# Reading a nanobody's interface with TnpV, edit by edit

A phenylalanine juts from a helix of TnpV, a protein from Bacillota, offering an aromatic ring amid many charged and polar neighbours. This surface is the target, and the binder is a nanobody (VHH).

Target sequence: MTLFEELGVEYKEVDGILYPLLSVDEAEYNLTDIGKYGRMWLRYMEENKPSGYRHMARMGQLKKQAEAINEEAYERLDNIEETWLKKHMTGKKKTFMEQLYLRNQARAMAEEIVINEIVFKCR

Starting nanobody: QLQLVESGGGLVQAGGSMRLSCAASGSLSNYAMGWHRQAPGKQRELVAAIFGYGSDYDDSVKGRFTISRDNTKNTVYLQMNSLKVEDTAVYYCARIDLSPGLTYYWGQGTQVTVSS

Co-folded model of the target and the binder:
């Protein structure tokens, strides 16, 4: 059972590949400036380490910490995706749309790694 | 909600240049962005895309068009040089969410007309 299945994350299938459906609701002001992975991390902390979450809130650190997580996540995503694409963007010339599909696959693969390594971690 | 507003289109002579802008109501950081075009009687086609690790172009515009972005202004640009009559189209900006699947958030479009 994957971490996503343990957390109740749903999947979407495209060409035999399962993609996790990841979303977060936007509820509090000032959270709309935080990217997707930072918001996911905040929700994870609130659900799994509520006293730590409340402490960060009292110290005014929620946004700053979430922004740092979000940027770390995107840096890692870009690195993983680029490496994967160098291996898979080879051989016969592909149309622009075929290349975009491969980039979508790269993002989906990289996202699972990054969420496990960076986002779903109590801090 | 995200809103994308294109500007900069108009009439230009063949061989000329034009720069399109796409202003977003929210942050574009860390998103893939693209420019699409639709000529009369044709399907909408992606002509340029920009990612966190680079950009890519359709062969028909490679070397003539350049996509760029300024995240501090939440704006994406398309610089179009050496314009040809066949570049005449409505140009659309889009945010391309790469996961899950491809999801597009479209602007309203701006008309580019290239006269001979």
């Amino acid at each position: 059972m994957t971490l996503f299945e343990e957390l109740g994350v749903e999947y979407k299938e495209v060409d035999g590949i399962l993609y996790p459906l990841l979303s977060v609701d936007e509820a509090e002001y000032n959270l709309t400036d935080i990217g997707k992975y930072g918001r996911m991390w905040l929700r994870y902390m609130e659900e799994n380490k509520p006293s730590g979450y409340r402490h960060m809130a009292r110290m005014g650190q929620l946004k700053k910490q979430a922004e740092a997580i979000n940027e770390e996540a995107y840096e890692r995503l870009d690195n993983i995706e680029e490496t994967w694409l160098k291996k898979h963007m080879t051989g016969k010339k592909k149309t622009f749309m075929e290349q975009l599909y491969l980039r979508n696959q790269a993002r989906a693969m990289a996202e699972e790694i990054v969420i496990n390594e960076i986002v779903f971690k109590c801090r | 909600q995200l809103q994308l507003v294109e500007s900069g289109g108009g009439l230009v002579q063949a061989g000329g240049s034009m720069r399109l802008s796409c202003a977003a109501s929210g942050s574009l950081s860390n998103y893939a962005m693209g420019w699409h075009r639709q000529a009369p009687g044709k399907q909408r086609e992606l002509v340029a895309a920009i990612f966190g690790y680079g950009s890519d172009y359709d062969d028909s515009v490679k070397g003539r068009f350049t996509i760029s972005r300024d995240n501090t202004k939440n704006t994406v640009y398309l610089q179009m040089n050496s314009l040809k009559v066949e570049d005449t189209a409505v140009y659309y900006c889009a945010r391309i969410d790469l996961s899950p699947g491809l999801t597009y958030y479209w602007g309203q479009g701006t008309q580019v007309t290239v006269s001979s």

All structures and binding effects here are computed predictions, not measurements. Residues are numbered sequentially along each chain, without an antibody numbering scheme. Each mutant is compared with the parent, the best design so far.

## 1. Does L102F reduce the binder's affinity for the target?

Yes, predicted affinity decreases. Leu102, in the binder's CDR3 loop, rests against target Leu100 and Asn104. Phenylalanine is also hydrophobic, but its rigid ring may be too bulky here. The mutant has no reliable modelled pose to confirm this, and leucine stays.

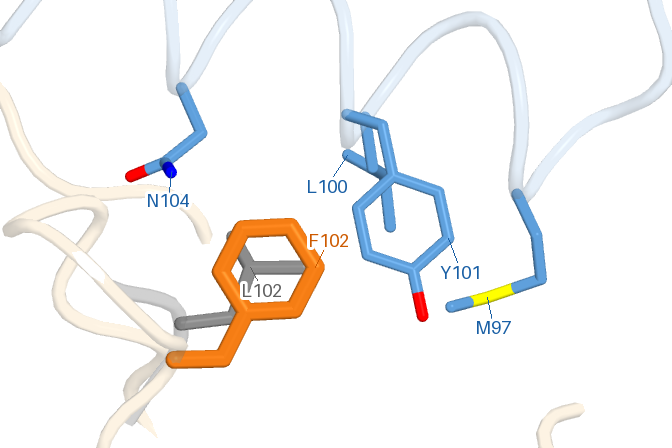
L102F, with the old side chain gray, the new one orange, and target Met97, Leu100, Tyr101 and Asn104 blue. Throughout, dashed lines are the polar contacts of just the one model drawn; the description keeps to bonds found in a majority of the models.

## 2. Is D56I a gain-of-affinity edit?

Yes, computed affinity improves. Binder Asp56, in CDR2, touches target Phe96 and forms a salt bridge with target Arg103. Isoleucine keeps the Phe96 contact and adds target Gln99, though the bridge disappears, as does binder Tyr53's hydrogen bond to Arg103. Nonpolar packing beside the ring apparently outweighs both losses. D56I is carried forward.

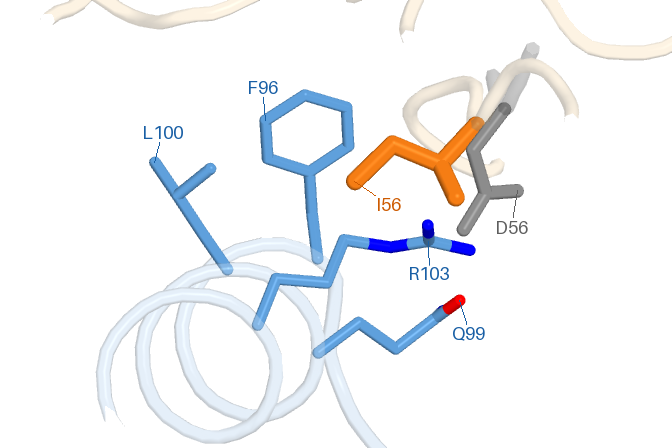
D56I beside target Phe96, Gln99, Leu100 and Arg103.

## 3. Would dropping I56P mean missing a better binder?

No, binding is predicted to decline. Binder Ile56 lies against target Phe96 and Gln99, while the proline mutant cannot be placed with confidence. Proline has less reach and constrains the backbone, either of which could spoil that fit.

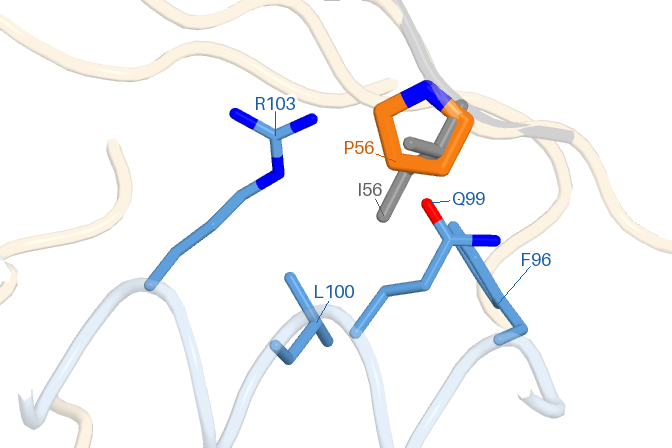
I56P with target Phe96, Gln99, Leu100 and Arg103.

## 4. Is binding diminished in the P100I mutant?

Yes, predicted binding is greatly diminished. Binder Pro100, in CDR3, has no consistent target contact, and the mutant's pose is uncertain, so contacts do not explain the loss. Proline's ring may hold the loop in a shape that positions its neighbours.

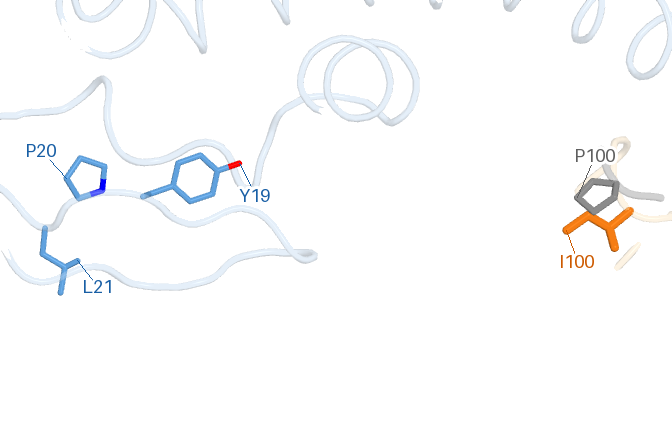
P100I near target Tyr19, Pro20 and Leu21.

## 5. Should L102F bind worse than the parent that now carries D56I?

Yes, it is again expected to bind worse. Binder Leu102's packing with target Leu100 and Asn104 gives way to no dependable arrangement. The preference for leucine thus seems to hold with either aspartate or isoleucine at binder position 56.

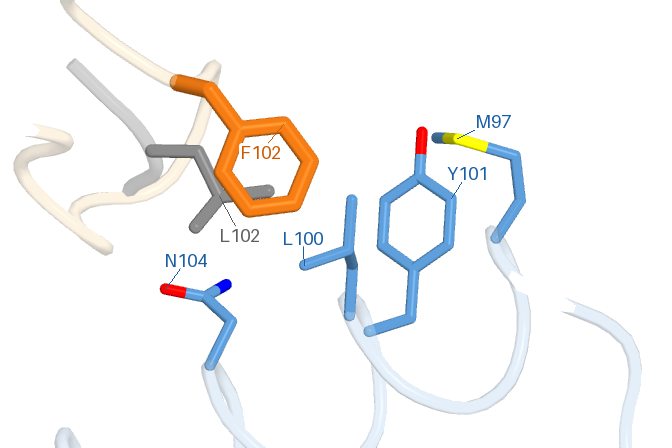
L102F among target Met97, Leu100, Tyr101 and Asn104.

## 6. Does F51T reduce affinity?

Yes, modelled affinity falls sharply. Binder Phe51, in CDR2, presses against target Leu100 and Arg103. An aromatic ring can cover both a leucine and an arginine's hydrocarbon stem. Small, polar threonine probably cannot, although its own contacts remain unresolved.

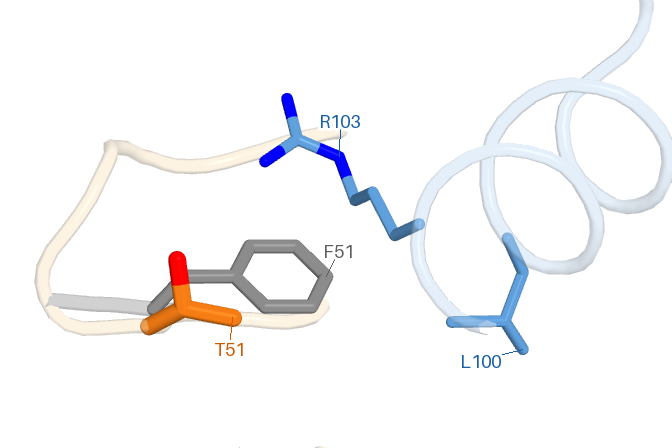
F51T laid onto the parent's pose, with target Leu100 and Arg103.

## 7. Does P100W bring a gain in affinity?

No, it greatly reduces predicted affinity. Binder Pro100 has no steady contact to lose, and tryptophan yields no trustworthy pose. With both isoleucine and tryptophan faring badly, proline's backbone constraint looks more important than extra hydrophobic surface.

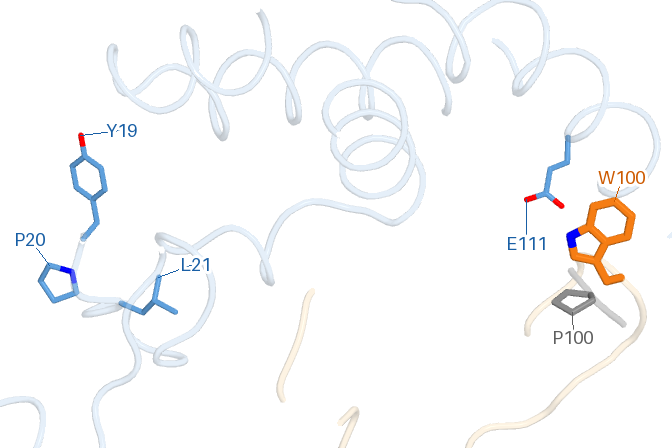
P100W near target Tyr19, Pro20, Leu21 and Glu111.

## 8. Would leaving out S99T mean overlooking a better binder?

No, computed binding declines. Binder Ser99, in CDR3, hydrogen-bonds to target Glu111. Threonine retains a hydroxyl, but its extra methyl group may crowd the loop or turn that hydroxyl away. The mutant's placement is too uncertain to tell.

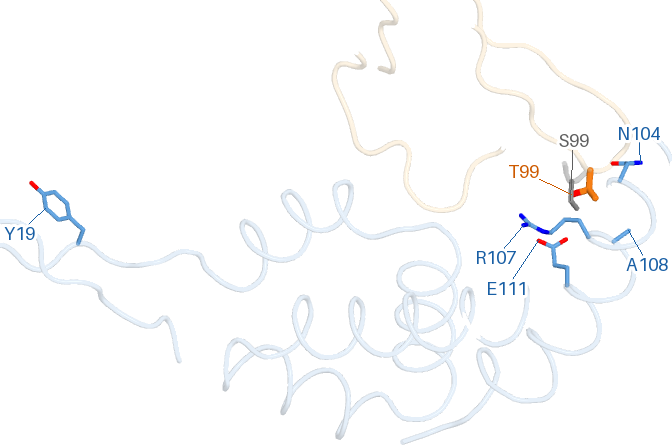
S99T with target Asn104, Arg107, Ala108 and Glu111.

## 9. Is binding weakened in the L98I mutant?

Yes, and the predicted loss is large. Binder Leu98, in CDR3, leans on target Arg107, whereas the mutant settles into no convincing pose. Isoleucine is the same size but branches closer to the backbone, which suggests that shape matters here.

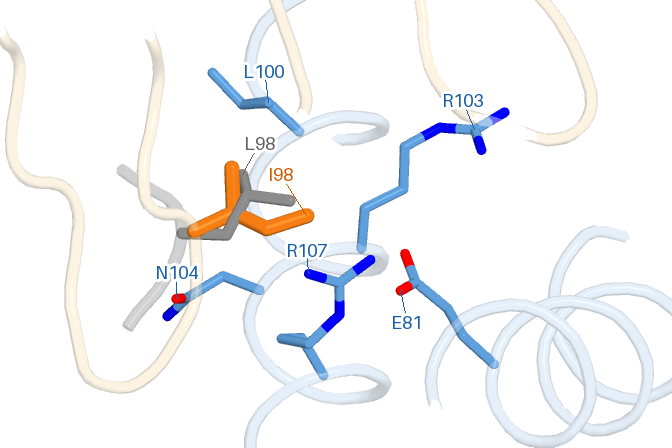
L98I beside target Arg103, Asn104 and Arg107.

## 10. Should the L102P mutant bind worse than the parent?

Yes, it is predicted to bind worse. Proline's contacts cannot be assigned, but it may bend CDR3 and fall short of target Leu100 and Asn104, which binder Leu102 reaches. The parent still carries only D56I.

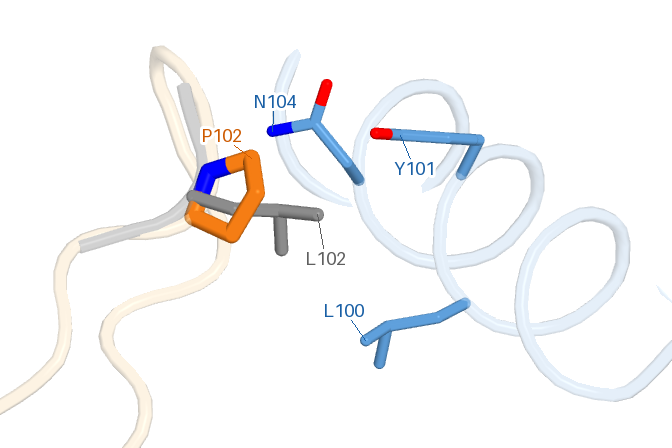
L102P laid onto the parent's pose, with target Leu100, Tyr101 and Asn104.

## 11. Does Y53R lower affinity for the target?

No, predicted affinity increases. Binder Tyr53, in CDR2, lies along target Asp78, Glu81, Glu82 and Leu85, hydrogen-bonding to Glu81. Arginine instead forms salt bridges with target Glu75 and Glu82, touches Asp78 and Asn79, and hydrogen-bonds to Asn79. It also makes a backbone hydrogen bond with target Arg103, while binder Ile56 gains contact with target Leu100. A positive charge plausibly suits this acidic helix better than a neutral ring. Y53R joins the parent.

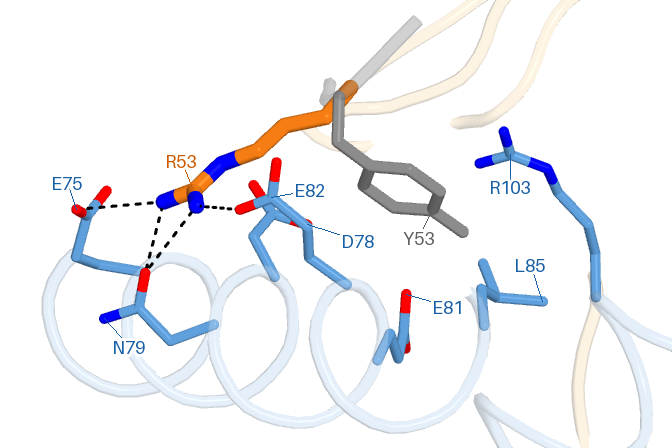
Y53R with target Glu75, Asp78, Asn79, Glu81, Glu82 and Arg103.

## 12. Is G52R an affinity-raising edit?

Yes, computed affinity improves greatly. Binder Gly52, in CDR2, only grazes target Asp78. Arginine forms salt bridges with target Glu71, Glu75 and Asp78 and packs against Tyr74 and Asp78, apparently filling unused space with complementary charge. Binder Arg53 stops packing against target Asn79, and binder Lys62 no longer sits near the like charge of target Lys93. G52R is carried forward.

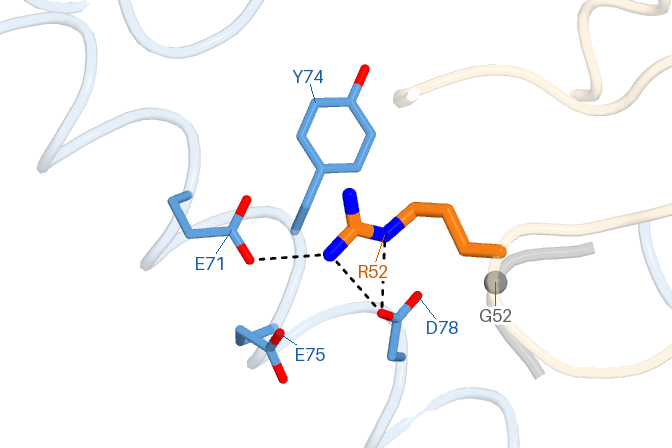
G52R beside target Glu71, Tyr74, Glu75 and Asp78.

## 13. Would setting I56L aside mean missing a better binder?

No, it is expected to bind about the same. At binder position 56, leucine touches target Phe96 and Gln99 just as isoleucine does. This spot seems to accept either branching pattern, unlike binder position 98. The parent keeps isoleucine.

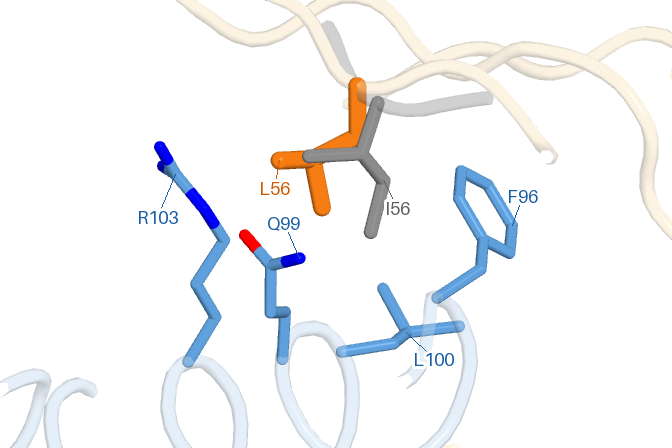
I56L with target Phe96, Gln99, Leu100 and Arg103.

## 14. Is binding diminished in the R52Y mutant?

Yes, modelled binding drops steeply. Binder Arg52 pairs with target Glu71, Glu75 and Asp78, and neutral tyrosine cannot form such salt bridges. No reliable pose emerges, but bulk alone appears to be a poor substitute.

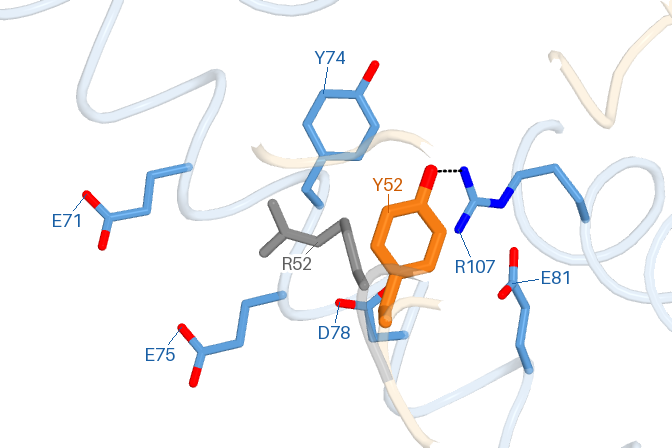
R52Y near target Glu71, Tyr74, Glu75 and Asp78.

## 15. Should the N30D mutant bind less well than the parent?

No, predicted binding is about the same. Binder Asn30, in CDR1, touches target Tyr74. Aspartate keeps that contact and adds a hydrogen bond to target Asn70, but brings its negative charge close to target Glu71. The two effects may cancel, and asparagine stays.

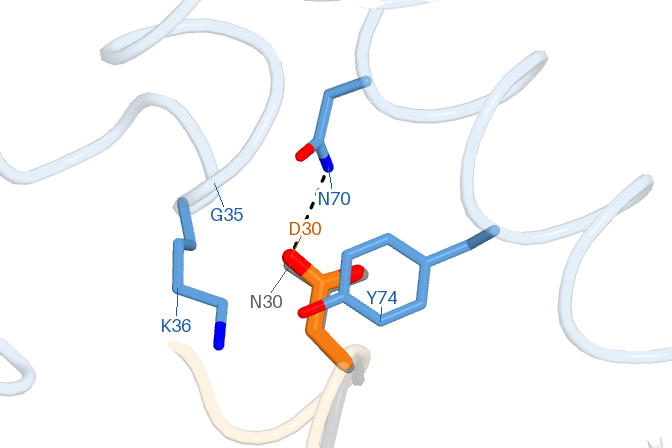
N30D with target Gly35, Lys36, Asn70 and Tyr74.

## 16. Does L98N reduce the binder's affinity?

Yes, computed affinity decreases greatly. Like binder Leu98, asparagine touches target Arg107, but the parent's backbone hydrogen bond with target Asn104 is gone. Binder Ser99 also loses its bond to target Glu111, while binder Pro100 now meets target Lys12. This suggests that CDR3 shifts without leucine to seat it.

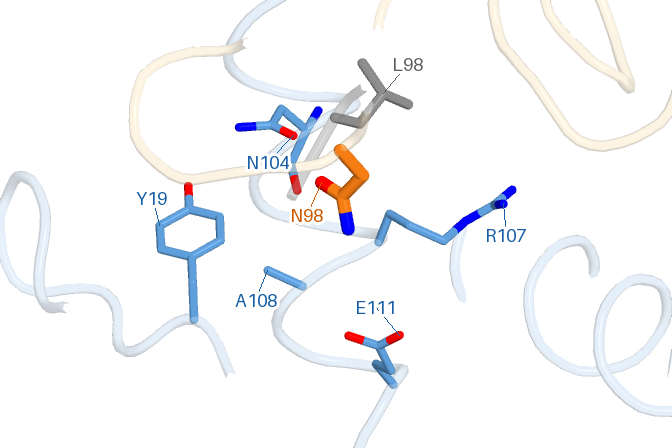
L98N, with the parent laid onto the mutant's pose, near target Asn104, Arg107 and Glu111.

## 17. Is R52K a gain-of-affinity edit?

No, it sharply reduces predicted affinity. Lysine keeps binder Arg52's packing and salt bridge with target Asp78 but loses Glu71, Tyr74 and Glu75. Binder Arg53 also loses its contacts with target Asp78 and its hydrogen bond to Asn79. Charge alone seems insufficient: arginine's broad guanidinium group can span several carboxylates more readily than lysine's single amino group. Arginine stays.

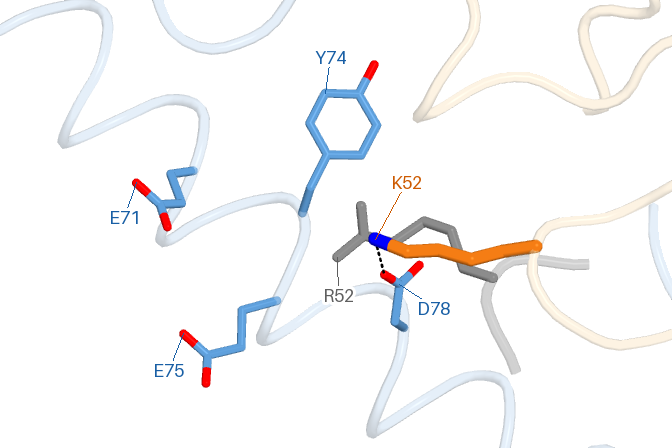
R52K beside target Glu71, Tyr74, Glu75 and Asp78.

## What does this target want from a binder?

The best design overall is G52R+Y53R+D56I, predicted to bind far better than the start.

Final nanobody: QLQLVESGGGLVQAGGSMRLSCAASGSLSNYAMGWHRQAPGKQRELVAAIFRRGSIYDDSVKGRFTISRDNTKNTVYLQMNSLKVEDTAVYYCARIDLSPGLTYYWGQGTQVTVSS

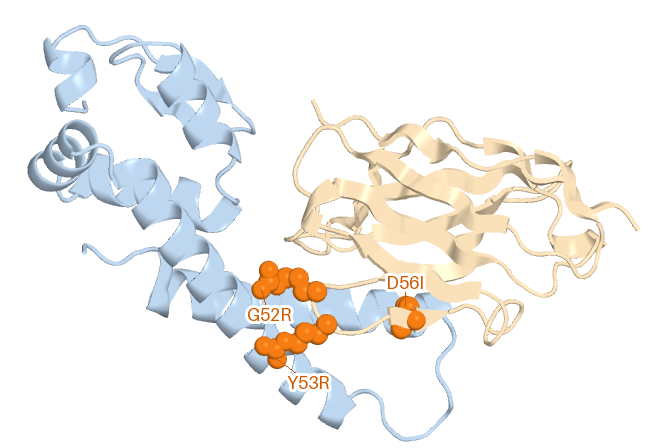
The whole final complex, with the target pale blue, the binder pale orange and the G52R+Y53R+D56I side chains as orange spheres.

The predictions favor arginines at binder positions 52 and 53, facing the target's acidic Glu71, Glu75, Asp78 and Glu82. Around target Phe96 and Leu100 they favor hydrophobic side chains: phenylalanine at binder position 51 and isoleucine or leucine at 56. Binder Leu46 and Ala49 also touch target Phe96, and binder Asp59 pairs with target Lys93, though no mutant tests these contacts.

In the binder's CDR3, the predictions favor keeping Leu98, Ser99, Pro100 and Leu102, while position 30 in CDR1 accepts asparagine or aspartate. They argue against glycine, lysine or tyrosine at 52, threonine at 51, and aspartate or proline at 56. They also advise caution with seemingly conservative CDR3 edits, where adding or moving a single methyl group is enough to weaken modelled binding.